Nanobody variants against immunity protein 74

A phenylalanine on a strand was the only aromatic residue in the site studied here, among aliphatic side chains and loops rich in polar groups. The target was immunity protein 74 of a polymorphic toxin system from Burkholderiaceae.

Target sequence: MARAENTHNGFEYSVQTLPKQGIGGADLQIFGFRGFVLIPNDTDAQPAMQIPVQCLEEEGYRRENWALDAAIDEAKAIIDGKRPLKGPTALR

Starting nanobody: QLQLVESGGGLVQAGGSMRLSCAASGTFFSPIMGWHRQAPGKQRELVAKIVLILLDYDDSVKGRFTISRDNTKNTVYLQMNSLKVEDTAVYYCAAAGPGSGRFAYWGQGTQVTVSS

Structure prediction before any mutation:
């Protein structure tokens, strides 16, 4: 399991790779990721809001470092407003 | 740096509708943007804010006002319906700075006047 924690434009993110239920045999490990972006509240007394970082690639990634790089890129894209963030509407 | 320019204000009759726009330009995209208003003799107050996809409204405007954002145009909107005379104010667009939940960038303001 690989992890990355850093900032982008001052906003913190935390992401990690995950084994993904994949195609093929046990020797063909596929990787996904999950994580969050922290968005501060307007007061220091309240906890930051966490925005999920989710792996949307159905096929995943064949290498763990590719999945980690994709997770970092996704966190940055969320912070930069380049993703159509939807709450649990995907559960409908 | 981030520059904010409001448009869309003006005169409207009570019960009417109006849409404000705020174009953001510069080298920074803020995930936190909002609208404040200041009536004559009053303190400036938060009307609505958007934090990525999450929306927050002052109780006095819930159900009547809608904040939205078009990230491809870097523009935030305030749709104001069922306007009341007490909605009369200068409306300001604002954005949080890097790594902050506090509004650091402000537009010039646009006047909204609701006549009875």

All structures, and all effects of changes on binding, were computed rather than measured. Numbering runs sequentially along each chain and follows no antibody scheme. Every change was made in the binder, and each mutant was compared with the reference, the best design up to that point.

1. Relative to the starting design, K49N+G99L+G101F was predicted to weaken binding greatly. Binder K49 in CDR2 had formed a salt bridge with target D42. In CDR3, G99 had made a backbone hydrogen bond with target N9, and G101 had grazed target P40, N41 and D42. The mutant could not be placed reliably, so lost charge pairing and crowding were only possible causes.

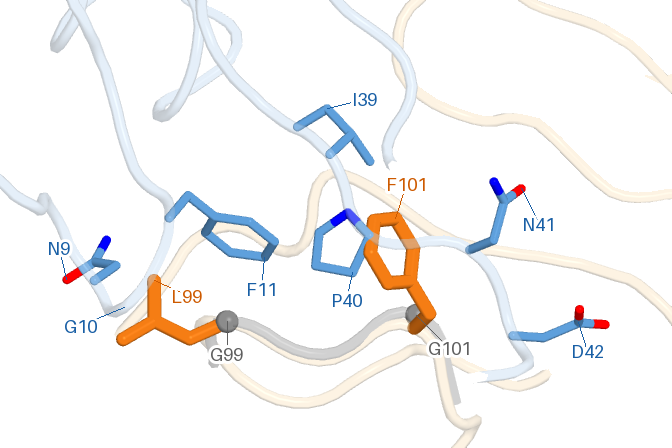
G101F and G99L overlaid on the earlier pose near target N9, F11 and D42, with old side chains gray, new ones orange and target residues blue. These views use one predicted model apiece and draw its polar contacts as dashes; some don't hold up in repeat predictions, and the text doesn't count them.

2. Against the reference, F29Y+G101L was predicted to give a better binder, and it was carried forward. In CDR1, F29 had rested against target D80 and G81; tyrosine kept the D80 contact and hydrogen-bonded to the backbone of target I79. Binder L101 reached target F11, P40 and D42. The pose shifted and binder K49 lost its salt bridge, a cost that the new hydrogen bond or the added packing may have outweighed.

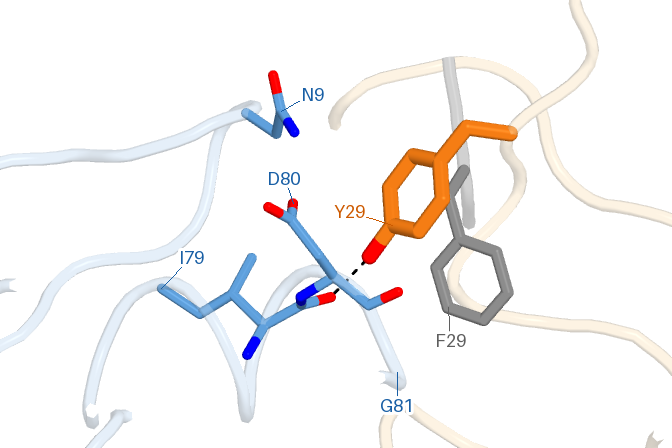
F29Y beside target I79, D80 and G81.

3. With I32V+D56S, binding was expected to be better, and this mutant became the reference. Neither position 32 in CDR1 nor 56 in CDR2 touched the target steadily, before or after. Elsewhere, binder Y57 gained contact with target P88, and binder L101 with target I39. The effect was presumably indirect.

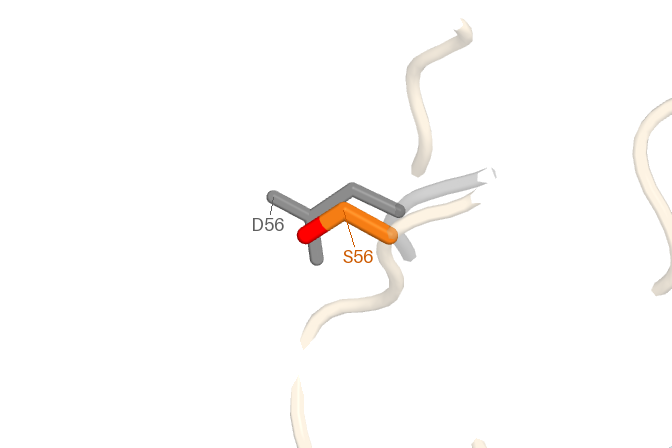
D56S, with no target residue near enough to be drawn.

4. When L54D+S100Y was modeled, the complex was strongly destabilized. Binder L54 in CDR2 had lain against target I39, M49 and I51, while S100 in CDR3 had only brushed target F11. No dependable pose emerged. Burying a carboxylate among nonpolar side chains was probably costly, although the bulky tyrosine may have contributed.

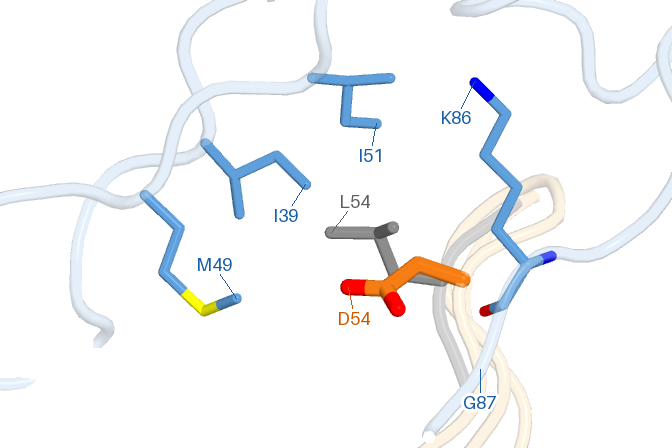
L54D overlaid on the earlier pose near target I39, M49 and I51.

5. In this binder, Y29F+L52A+L101G boosted predicted binding and gave the new reference. Positions 29 and 101 returned to their starting residues, giving up the tyrosine's hydrogen bonds and the leucine's packing. In CDR2, L52 had touched target F11, I39, I51 and I79, whereas alanine touched only I51. The pose shifted, bringing binder P31 against target I39 and I79, and binder F28 against target N9. The smaller residue at 52 may have let CDR1 settle closer, but it was never tested alone.

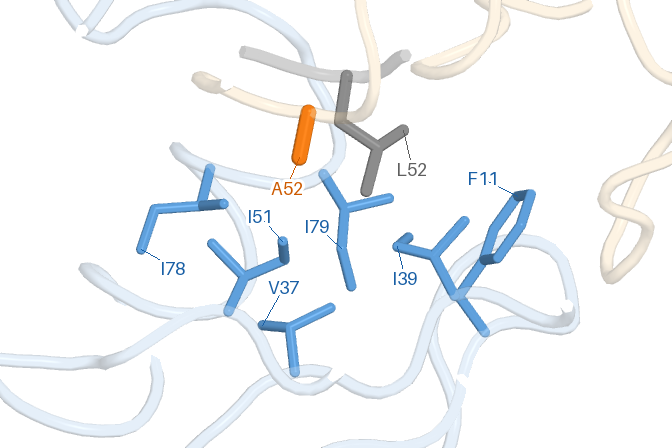
L52A among target F11, I39, I51 and I79.

6. For P31N+V51I, computed binding deteriorated sharply, and the reference stayed. Binder P31 in CDR1 had nestled against target F11, I39 and I79. Asparagine lost I39, though it hydrogen-bonded to the I79 backbone. In CDR2, isoleucine at 51 kept valine's contacts with target I39 and M49. Binder F28 and G99 both lost hold of target N9, suggesting that the changes disturbed the seating of neighboring loops.

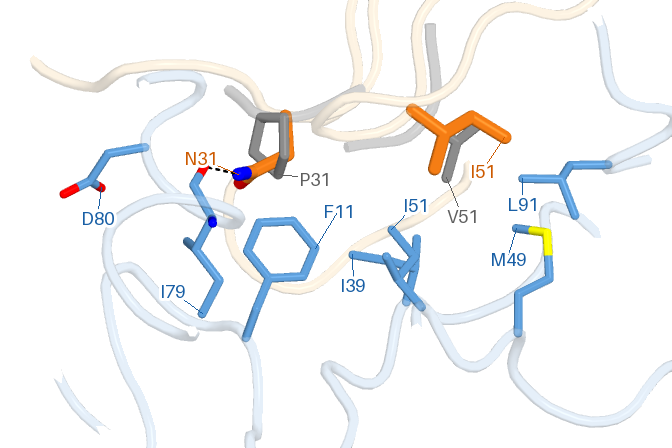
P31N and V51I with target F11, I39, M49 and I79.

7. Against the reference, P31V+I50F was predicted to leave a poorer binder. Valine kept target F11 and I39 but lost I79, while position 50 in CDR2 touched target L85 with either side chain. The contacts of binder F28 and G99 with target N9 again disappeared. Nonpolar character alone may not have substituted for proline's shape.

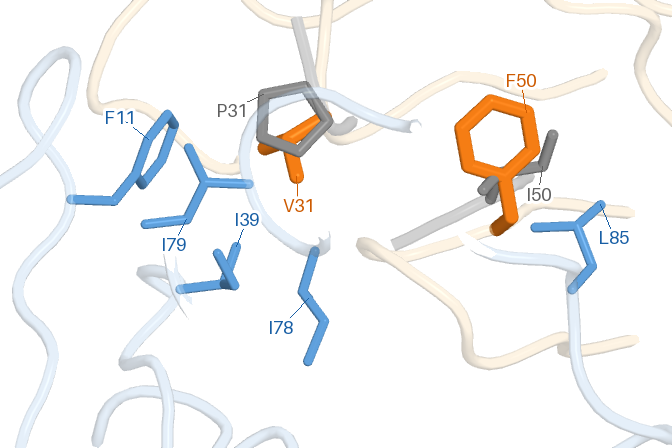
P31V and I50F with target F11, I39, I79 and L85.

8. With P31W+I53D+L54Y, binding was expected to be far poorer. Besides replacing the proline, this mutant altered binder I53 and L54, which had both leaned on target I51; I53 had also paired its backbone with target K86. No trustworthy pose was found. Larger rings and a new charge plausibly fitted this nonpolar surface badly.

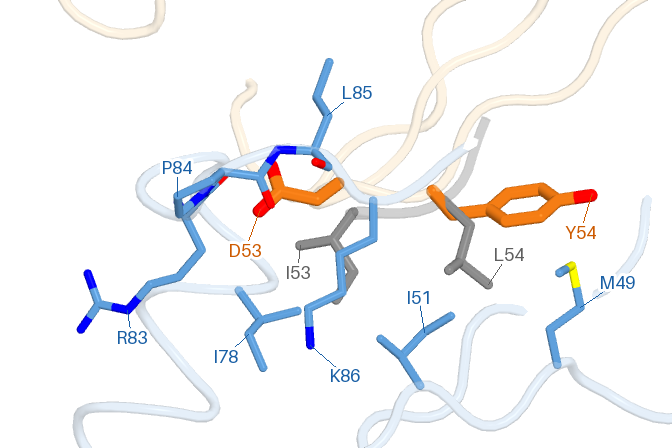
I53D and L54Y overlaid on the earlier pose near target M49, I51 and K86.

9. When F28D+R102P was modeled, the complex was severely destabilized. Binder F28 in CDR1 had covered target N9 and F11, and R102 in CDR3 had lain along target D42, hydrogen-bonding to its backbone. The mutant's placement was uncertain, but aspartate offers no aromatic surface and proline cannot donate a hydrogen bond, so either change could have mattered.

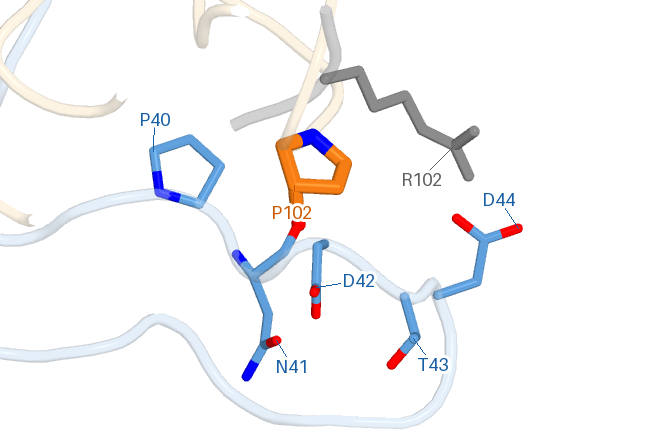
R102P beside the target loop from P40 to D44.

10. In this binder, P31L+G97L+R102G greatly reduced predicted binding. Binder G97 in CDR3 had only skimmed target F11, whereas the proline had sat firmly against it and the arginine had held target D42. No reliable pose resulted. Removing the ring and the arginine side chain together may have loosened both loops.

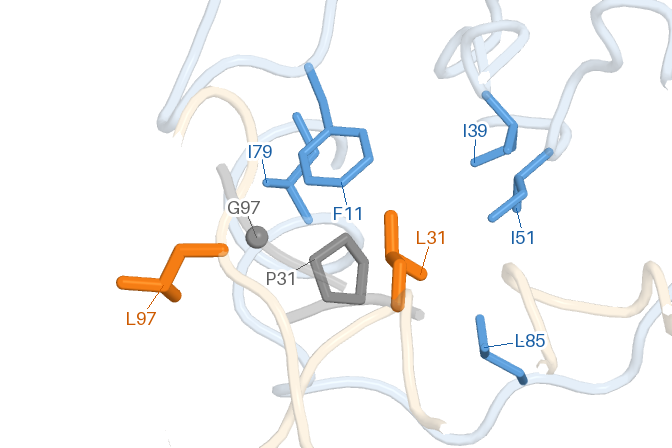
P31L and G97L near target F11, I39 and I79.

11. For P31M+G101Y+R102Y, computed binding fell far below that of the reference. Flexible methionine replaced the proline next to target F11, and tyrosines replaced the glycine and arginine facing target D42. The new contacts could not be established, leaving crowding at that target loop as one conjecture.

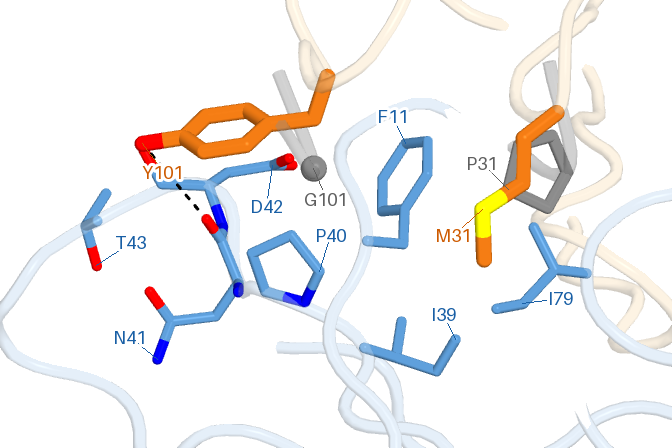
P31M and G101Y with target F11, I39, P40 and D42.

12. Against the reference, P31G+G101A was predicted to make a much poorer binder. Glycine at 31 kept only glancing contact with target F11 and I79, while alanine at 101 gained packing against target P40 and D42. Binder F28, F29 and V51 lost target N9, G81 and M49, respectively. New contacts by binder A52 and I53 apparently did not compensate.

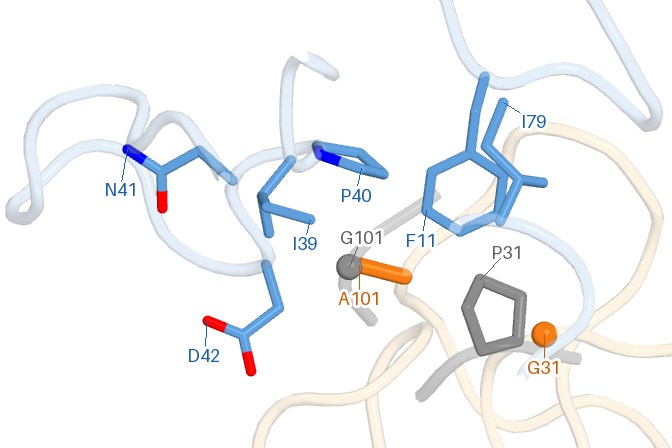
G101A and P31G with target F11, P40, D42 and I79.

13. With P31I+A52L, binding was expected to be much weaker. Isoleucine at 31 kept target F11 and I39 but lost I79, and leucine at 52 touched target I78 as well as I51. The pose shifted, separating binder I50 from target L85 and binder I53 from target I51. The enlarged side chains may have competed for space.

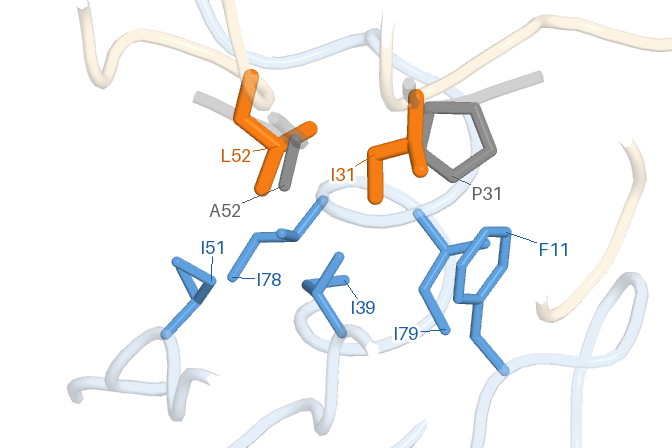
P31I and A52L among target F11, I39, I51, I78 and I79.

14. When I50Y+G97L was modeled, the complex was destabilized. Binder position 50 still met target L85, and position 97 still only grazed target F11. The extra bulk thus found no new partners, while binder F28 and G99 lost their contacts with target N9, which may explain the decline.

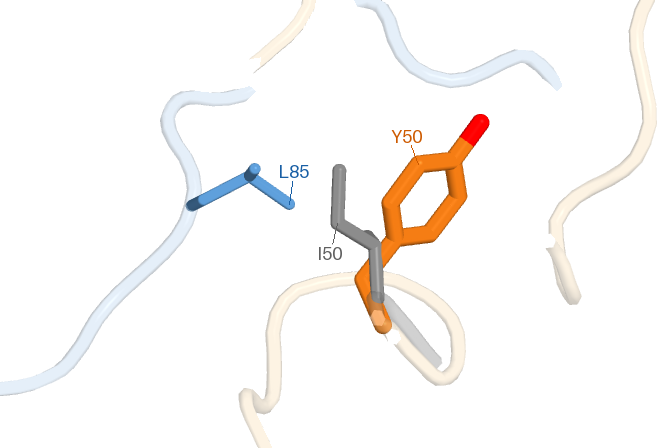
I50Y beside target L85.

15. In this binder, P31W+Y57I sharply reduced predicted binding. Binder Y57 in CDR2 had rested on target P88, a commonly favorable pairing of rings. No convincing pose was obtained. Tryptophan was probably too large for the proline's place among target F11, I39 and I79, though losing the tyrosine could also have counted.

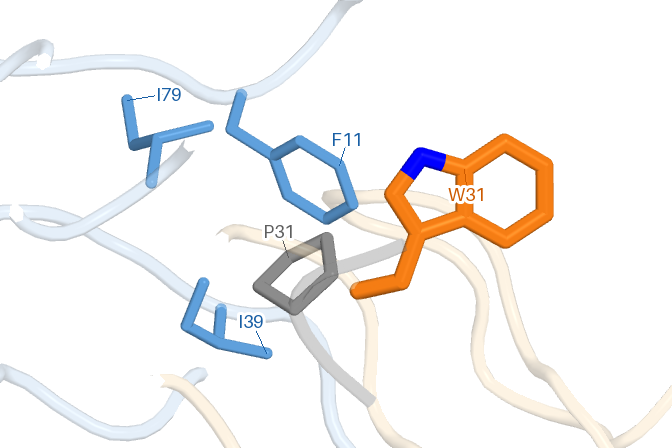
P31W overlaid on the earlier pose near target F11, I39 and I79.

16. For F29M+G99H+G101R, predicted binding deteriorated greatly. Methionine at 29 only brushed target N9 and D80, where phenylalanine had pressed against D80 and G81. Histidine at 99 exchanged the backbone bond with target N9 for one to G10. Arginine at 101 reached target F11 and hydrogen-bonded to the P40 backbone, while binder R102 lost its packing against target D42. The new interactions seemed worth less than those displaced.

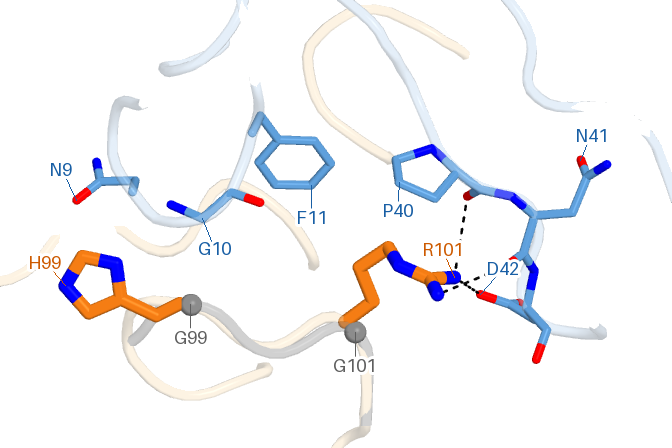
G101R and G99H near target N9, G10, F11 and P40, with the old binder overlaid on the new pose.

The best design overall was mutant 5, which differed from the start by I32V+L52A+D56S. It was predicted to bind far better than the start, with moderate confidence in its modeled interface.

Final sequence: QLQLVESGGGLVQAGGSMRLSCAASGTFFSPVMGWHRQAPGKQRELVAKIVAILLSYDDSVKGRFTISRDNTKNTVYLQMNSLKVEDTAVYYCAAAGPGSGRFAYWGQGTQVTVSS

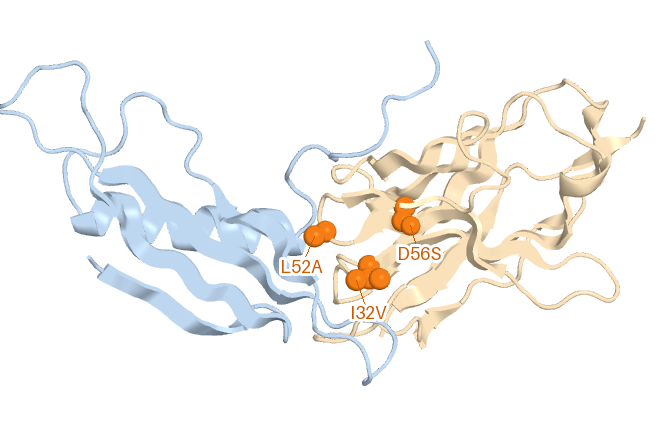
The final complex, with the target pale blue, the binder pale orange and the side chains that differ from the start as orange spheres.

The predictions favored compact nonpolar residues against target F11, I39, M49, I51 and I79: proline at binder position 31, alanine at 52, and aliphatic side chains at 51, 53 and 54. Every mutant that replaced P31 fared worse, although each carried other changes. Around this center, the preferred design had aromatic rings at 28, 29 and 57, and aliphatic I50 and L55 against target L85.

The favored hydrogen bonds went to the target's backbone: binder G99 to target N9, binder R102 to target D42, binder I53 and L55 to target K86, and binder framework residues R69 and N71 to target R83 and G81. With the caution that no change was tested alone, the predictions argued against aspartate at 28, 53 or 54, aromatic rings at 50, bulky replacements for glycine at 97 or 99, and loss of the arginine at 102.